# A minibinder and its mutants against an NlpC/P60 domain-containing protein

The binder covered a largely nonpolar surface of its target, an NlpC/P60 domain-containing protein. A phenylalanine and a tryptophan from the target's strands joined a helical tyrosine to form an aromatic patch, and the site extended to helical serines, a loop leucine and a proline-serine-valine loop. All structures and outcomes here were computed predictions, and none was measured in a laboratory.

Target sequence: MNLVGKHYSKKNYNCAHFVSDWYKEKLGIEVPVINEFGLSFVVWMKRHFNEITKPCEHCLVLMINLDGSYHIGVYHDLGVWHNFNPSVGSGSVVKWTLGSVNSYYKKVSFHEWSK

Starting binder, 78 residues: GPPRSVDDMTEEEKAAAIKRGAEKVAEVIARGGPPDAAIPEMDPAERVIMADPASRQKLIEQVIKLMKSPAMRAAMAQ

Folding the sequences together gives this model.
């Protein structure tokens, strides 16, 4: 798996690039890279994913930062894989437990591909 | 003895535990680790903070402020 440990770059390889790569490589699904997460991403996500109460393999994980900004990852092998930017130091693709994700983010929701 | 819940803590004790815990979580986050990896380094009061959802949110707010600070950025550039 070439995705583990890839370094975070806001412009060239952020959380959205990682999720897009994951869906293409694992599921053959084209998920667009939306550089500014907001209403346009939410509208697109509502058309293509269904919100679910429990995570499932390969589901999209939507994480809301305390400032209201969006962050995304994927659920795989009992963890949340995401390209995490700590704001200082190096960011990269990491696997967090659900406990860590729920502790760090204001809101966490799970979304299953509807097509 | 150590507090069993946030209700056993004064506001000053809660604020101090939040500050200490946030510094520990920020160090872990700066190295790419998850928040839970900081728990082994936490004292009993800090662990009580982490167990309380409202207090934990305040601690994470402090973590985010620390991660954006010039001092933290300078330290990690080393």
């Amino acid at each position: 798996m070439n995705l583990v440990g890839k370094h975070y770059s806001k412009k060239n390889y952020n959380c959205a690039h990682f999720v897009s790569d994951w869906y293409k490589e694992k599921l053959g699904i084209e998920v667009p890279v939306i550089n500014e997460f907001g209403l346009s991403f939410v509208v697109w996500m509502k058309r293509h994913f269904n919100e679910i109460t429990k995570p499932c393999e390969h589901c999209l994980v939507l994480m809301i930062n305390l400032d209201g900004s969006y962050h995304i990852g994927v659920y795989h092998d009992l963890g949340v894989w995401h390209n995490f930017n700590p704001s200082v130091g190096s960011g990269s693709v990491v696997k967090w437990t659900l406990g860590s994700v729920n502790s760090y983010y204001k809101k966490v929701s799970f979304h299953e591909w509807s097509k | 003895g150590p507090p069993r819940s946030v209700d056993d803590m004064t506001e000053e004790e809660k604020a101090a535990a939040i500050k200490r815990g946030a510094e520990k979580v920020a160090e872990v986050i700066a190295r790419g680790g998850p928040p839970d990896a900081a728990i082994p380094e936490m004292d009993p009061a800090e662990r009580v903070i982490m167990a309380d959802p409202a207090s934990r949110q305040k601690l994470i707010e402090q973590v985010i402020k620390l991660m954006k600070s010039p001092a933290m950025r300078a330290a990690m550039a080393q």

In the starting model, binder Ile29, Pro34 and Pro35 lay against the aromatic patch of target Phe84, Trp96 and Tyr104, while binder Asp36 hydrogen-bonded to target Ser100. The binder's helix 4 ran across target Leu66, and its helix 5 met the target loop around Val88. Each mutant was built on, and compared with, the best design up to that point, called the reference.

## I60M and M72A

The mutant combining I60M and M72A came out behind the starting design in the prediction. Binder Ile60, in helix 4, had rested on target Leu66 and Tyr104, and binder Met72, in helix 5, on target Val88. The mutant could not be placed reliably, so its contacts were unknown. Either extra flexibility at position 60 or lost bulk at position 72 could have loosened the packing.

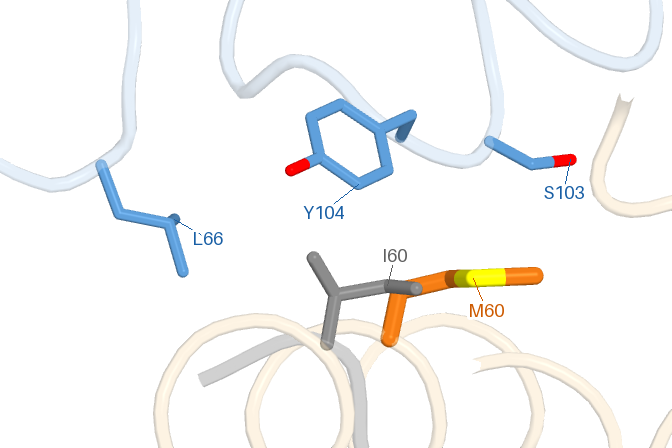
Binder mutation I60M, with the old side chain in gray, the new one in orange, and target Leu66, Ser103 and Tyr104 in blue. In every panel, a dashed line is a polar contact in that particular model; some don't hold up in repeat predictions, and the text doesn't count them.

## I64L and R73A

With I64L and R73A, the modelled interaction got weaker. In the reference, binder Ile64 in helix 4 contacted target Leu66, while binder Arg73 in helix 5 hydrogen-bonded to the backbone of target Ser87 and leaned on Val88. Alanine's side chain cannot make that bond, and leucine branches differently from isoleucine, but no dependable pose emerged and the two effects could not be separated.

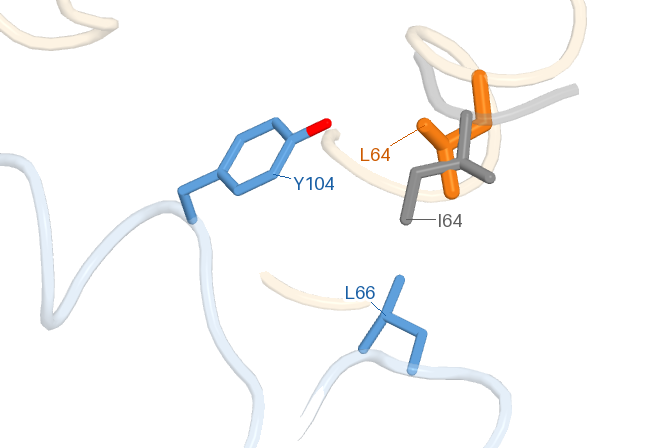
Binder mutation I64L beside target Leu66 and Tyr104.

## I29V

I29V made predicted affinity much higher, and this mutant became the reference. In binder helix 1, isoleucine had touched target Phe84, Trp96 and Tyr104. Valine kept Phe84 and Tyr104 but gave up Trp96, which gained a hydrogen bond with the backbone of binder Gly32. Shortening the side chain by one carbon probably let the adjoining binder loop settle against the tryptophan while preserving a branched, nonpolar contact with the other rings.

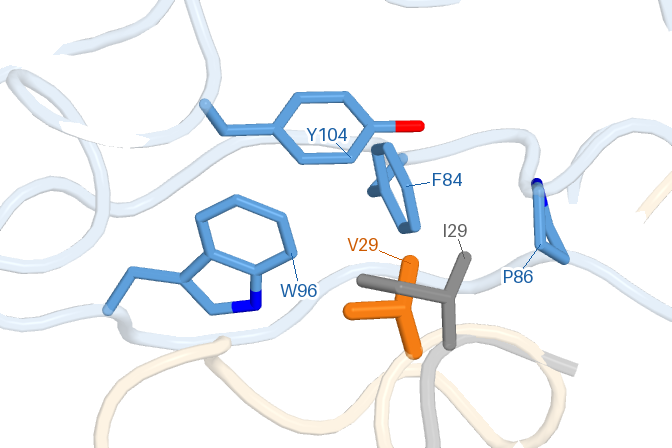
Binder mutation I29V among target Phe84, Pro86, Trp96 and Tyr104.

## G32F

G32F was strongly disfavored by the calculation. This binder loop glycine had supplied the backbone hydrogen bond to target Trp96, and with phenylalanine there the binder's placement became uncertain. Glycine takes little room and allows backbone angles that other residues resist, so crowding or a distorted loop could have been responsible.

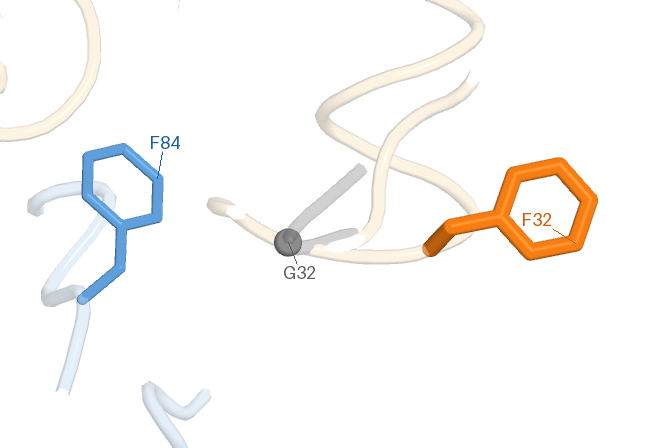
Binder mutation G32F, laid onto the reference pose, with target Phe84.

## M67L

The M67L mutant came out ahead in the prediction and was carried forward. In the reference, Met67 of binder helix 4 only grazed target Pro86, Val88 and Tyr104. Leucine made similarly light contacts and also brushed target Ser87. Its less flexible side chain may have suited the edge of this loop, although so small a change in contacts did not clearly explain the gain.

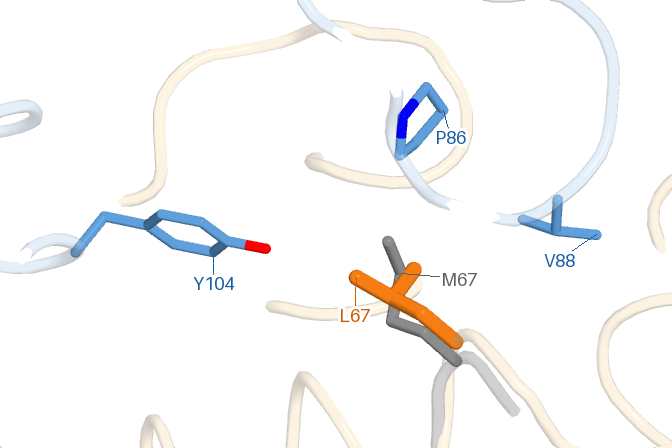
Binder mutation M67L near target Pro86, Val88 and Tyr104.

## G33E

After G33E, predicted affinity was lower. Both the glycine and the glutamate at this binder loop position made only marginal contact with target Trp96, so the contacts offered no explanation. Reduced backbone freedom, or a charge placed beside an aromatic surface, might have carried a cost.

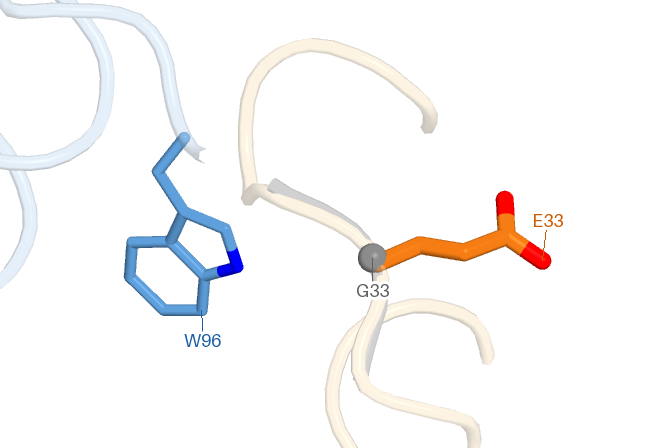
Binder mutation G33E next to target Trp96.

## P35Y and M76W

Together, P35Y and M76W made the modelled interaction much weaker. Binder Pro35, in helix 2, had nestled against target Trp96, Ser100 and Tyr104, and binder Met76, in helix 5, had touched target Val88. The calculation found no trustworthy arrangement for the mutant. Either large aromatic side chain could have been too bulky for its site, and replacing proline also removed a backbone constraint.

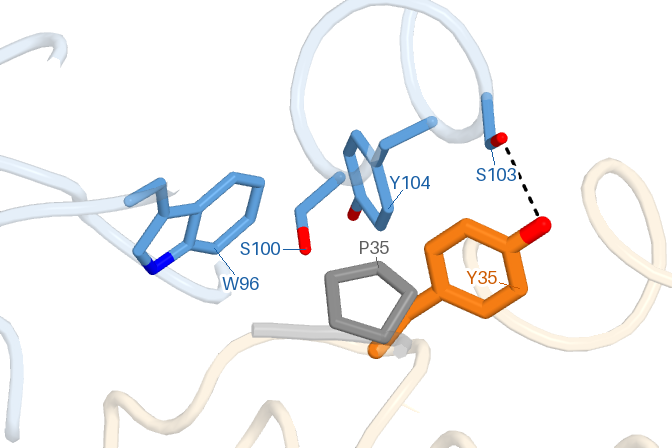
Binder mutation P35Y with target Trp96, Ser100, Ser103 and Tyr104.

## D36A

D36A fell far behind the reference in the prediction. The side chain of Asp36, in binder helix 2, had hydrogen-bonded to target Thr97 and Ser100. Alanine retained only the bond from its own backbone to Ser100. A carboxylate is a good acceptor for threonine and serine hydroxyls, and losing that polar match was the likeliest cause.

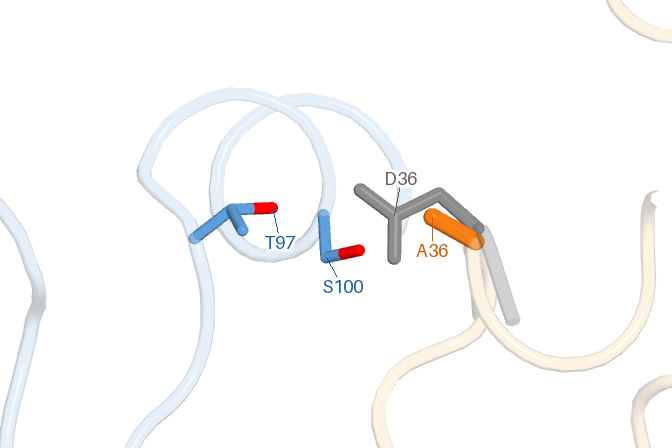
Binder mutation D36A beside target Thr97 and Ser100.

## E61R and R73S

The pairing of E61R and R73S left predicted affinity about the same, and the reference was retained. Binder position 61, in helix 4, lay against target Leu66 as either glutamate or arginine, suggesting that this contact relied on side-chain carbons more than on charge. Binder Arg73 only skimmed target Val88 in this reference, as did serine, so there was apparently little to lose.

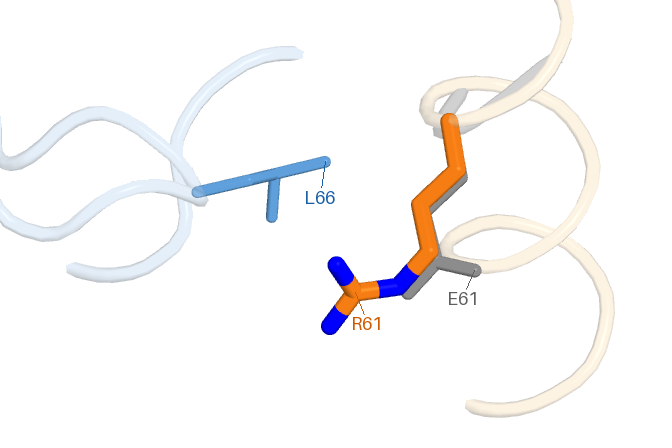
Binder mutation E61R with target Leu66.

## P53K and R73Q

With P53K and R73Q, the modelled interaction got stronger, and both mutations entered the reference. Where arginine had only skimmed target Val88, binder Gln73 packed against it and hydrogen-bonded to the backbone of target Ser87. Binder Lys68 also gained a contact with Ser87. Position 53, in binder helix 4, had no consistent target contact before or after. The new contacts pointed toward glutamine, whose amide suits backbone hydrogen bonding, but an effect of replacing the helical proline could not be excluded.

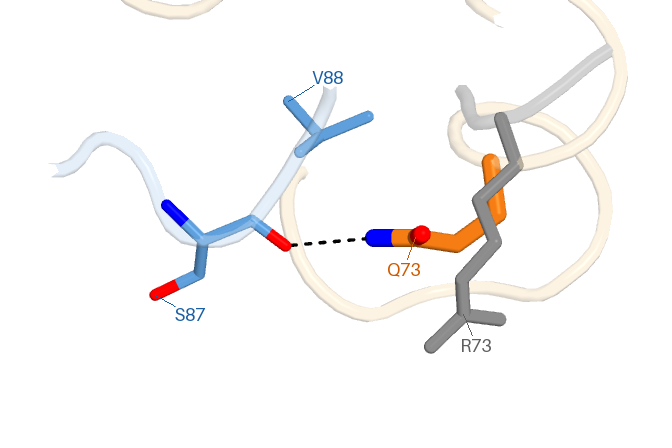
Binder mutation R73Q alongside target Ser87 and Val88.

## I60L and L67M

The mutant carrying I60L and L67M was heavily disfavored by the calculation. Binder Ile60 had bridged target Leu66 and Tyr104, whereas leucine reached only Tyr104. Binder Glu61 also lost target Leu66, and binder Lys68 lost target Ser87. Binder Met67 remained a glancing contact, no longer reaching Ser87. Undoing the earlier M67L probably contributed, and altered branching at position 60 may have disturbed the seating of helix 4, but their shares were unresolved.

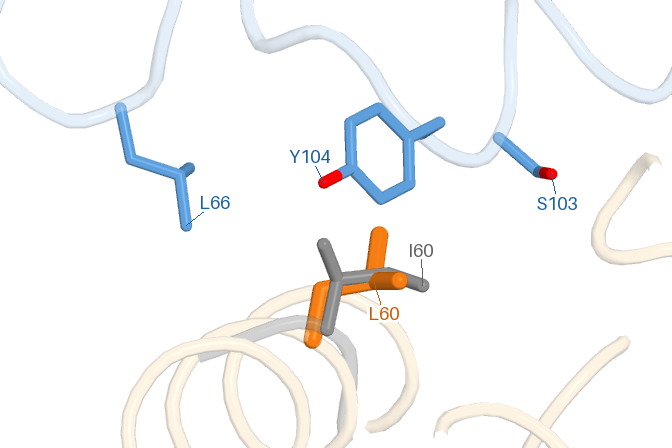
Binder mutation I60L with target Leu66, Ser103 and Tyr104.

## G32M

G32M gave a much lower predicted affinity. Binder Gly32 had hydrogen-bonded through its backbone to target Trp96, and the mutant had no reliable pose in which to assess that bond. Flexible methionine thus fared like aromatic phenylalanine, suggesting that this loop position needed glycine's small size or backbone freedom.

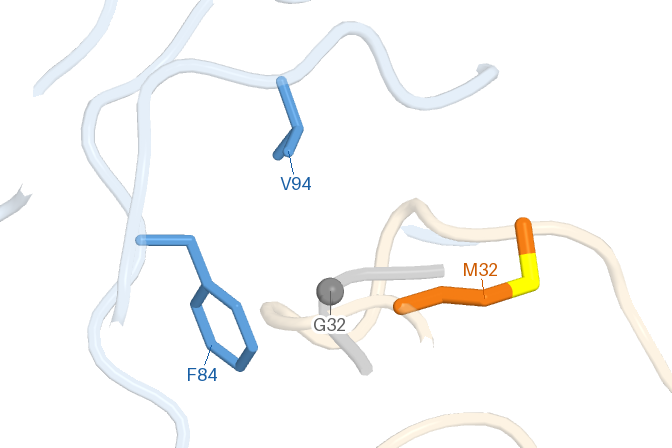
Binder mutation G32M, superimposed on the reference pose, with target Phe84 and Val94.

## I60Y

With I60Y, the modelled interaction became far weaker. The tyrosine kept target Tyr104, added Ser103 and hydrogen-bonded to Ser100, but lost Leu66. Binder Arg56 gained a hydrogen bond to target Ser103, and binder Ile64 reached target Tyr104. However, binder Val29 lost Tyr104, and target Trp96 lost both its hydrogen bond with binder Gly32 and its packing with binder Pro34. The larger ring appeared to shift the binder away from part of the aromatic patch, at a cost the new contacts did not repay.

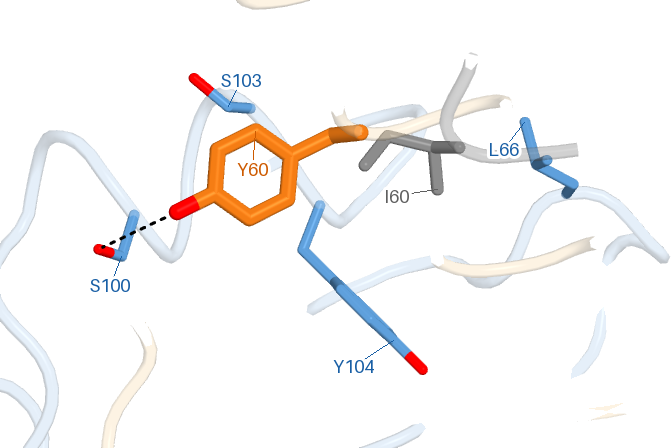
Binder mutation I60Y among target Leu66, Ser100, Ser103 and Tyr104.

## Q73Y

Q73Y came out behind in the prediction. Like glutamine, binder Tyr73 hydrogen-bonded to the backbone of target Ser87 and rested on Val88, so its own contacts did not account for the difference. Binder Lys68, however, lost its contact with Ser87, hinting that the bulky ring changed how neighboring side chains met this target loop.

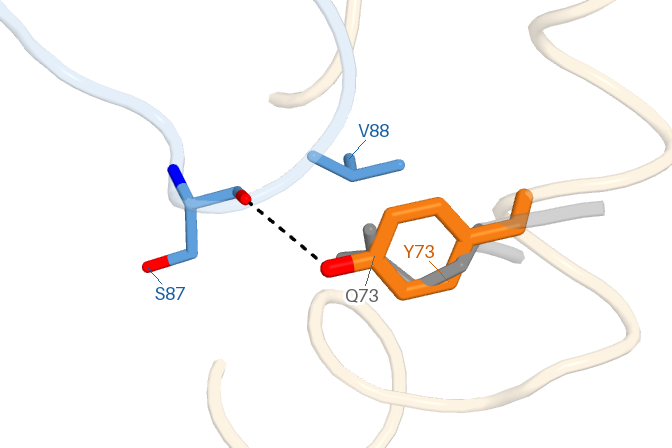
Binder mutation Q73Y beside target Ser87 and Val88.

## I60R

For I60R, predicted affinity was far lower. The arginine hydrogen-bonded to the backbone of target Ser103 and lay along Ser103, Tyr104 and Tyr105, but gave up isoleucine's contact with target Leu66. Binder Lys68 again lost target Ser87. A long, charged side chain seemed a poor substitute for a compact nonpolar one between Leu66 and Tyr104, even with new partners available.

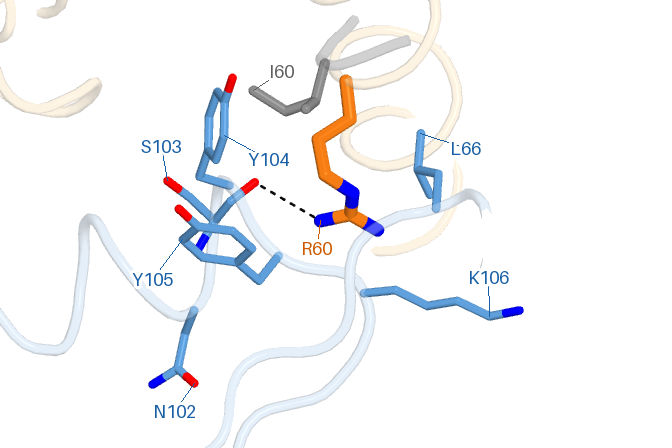
Binder mutation I60R with target Leu66, Asn102, Ser103, Tyr104, Tyr105 and Lys106.

## I64F

The I64F mutant was disfavored by the calculation. Isoleucine at this position of binder helix 4 had packed against target Leu66, while phenylalanine contacted target Tyr104 instead. As at position 60, a weaker predicted interaction accompanied the loss of Leu66, suggesting that side-chain shape and direction mattered more than added hydrophobic area.

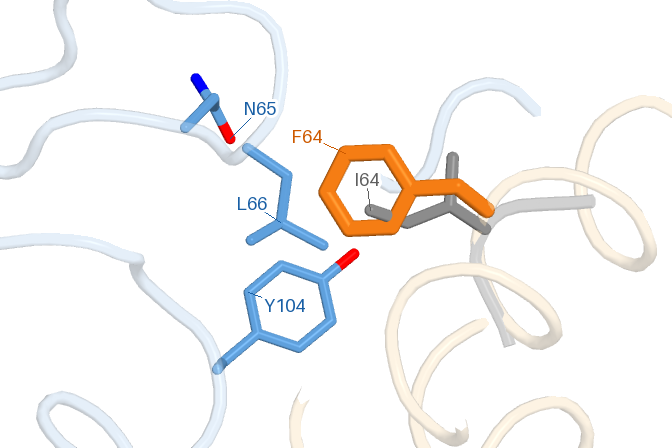
Binder mutation I64F near target Asn65, Leu66 and Tyr104.

## D36L and L67F

Combining D36L with L67F weakened the modelled interaction. Binder Leu36 kept its backbone hydrogen bond to target Ser100 and touched Gly99 and Ser100, but lacked aspartate's side-chain bonds to Thr97 and Ser100. Binder Phe67 met target Pro86 and Val88 more fully than leucine had, while binder Lys68 lost target Ser87 and binder Gln73 lost target Val88. Given the D36A result, the missing carboxylate was a plausible cause, although the phenylalanine may also have displaced its neighbors.

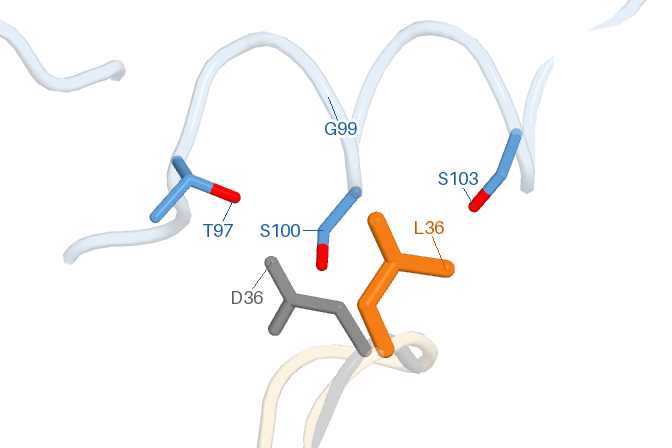
Binder mutation D36L with target Thr97, Gly99, Ser100 and Ser103.

## The design with I29V, P53K, M67L and R73Q

The best design of the series carried I29V, P53K, M67L and R73Q. It came out far ahead of the starting binder in the prediction, and its interface was modelled with confidence.

Its sequence: GPPRSVDDMTEEEKAAAIKRGAEKVAEVVARGGPPDAAIPEMDPAERVIMADKASRQKLIEQVIKLLKSPAMQAAMAQ

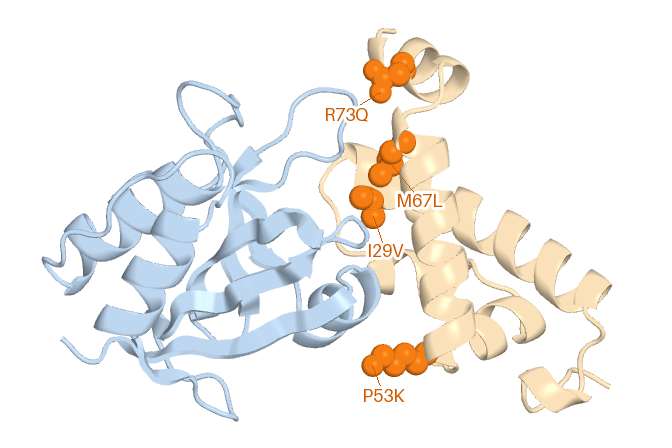
The whole complex, with the target in pale blue, the binder in pale orange and the side chains that differ from the start as orange spheres.

At the target's aromatic patch, the predictions favored compact binder residues: Val29 against Phe84 and Tyr104, Gly32 offering its backbone to Trp96, and Pro34 and Pro35 resting on the same tryptophan. Large side chains at binder position 32 and glutamate at 33 were disfavored, as were Tyr35 and Trp76 when introduced together. Nearby, the calculation preferred aspartate at binder position 36, hydrogen-bonded to target Thr97 and Ser100.

Along binder helix 4, the predictions favored isoleucine at positions 60 and 64, both covering target Leu66, with Ile60 also reaching Tyr104. Every replacement there that could be placed lost its Leu66 contact, and new hydrogen bonds did not compensate. Binder position 61 appeared more tolerant, accepting a charge reversal in one double mutant.

At the target loop from Pro86 to Val88, the favored binder had a lightly touching Leu67, methionines at 72 and 76 against Val88, Lys68 against Ser87, and Gln73, which arrived together with Lys53, bonded to the Ser87 backbone. Across the site, the predictions favored close-fitting aliphatic side chains and well-placed hydrogen bonds, and disfavored every mutant that added an aromatic ring.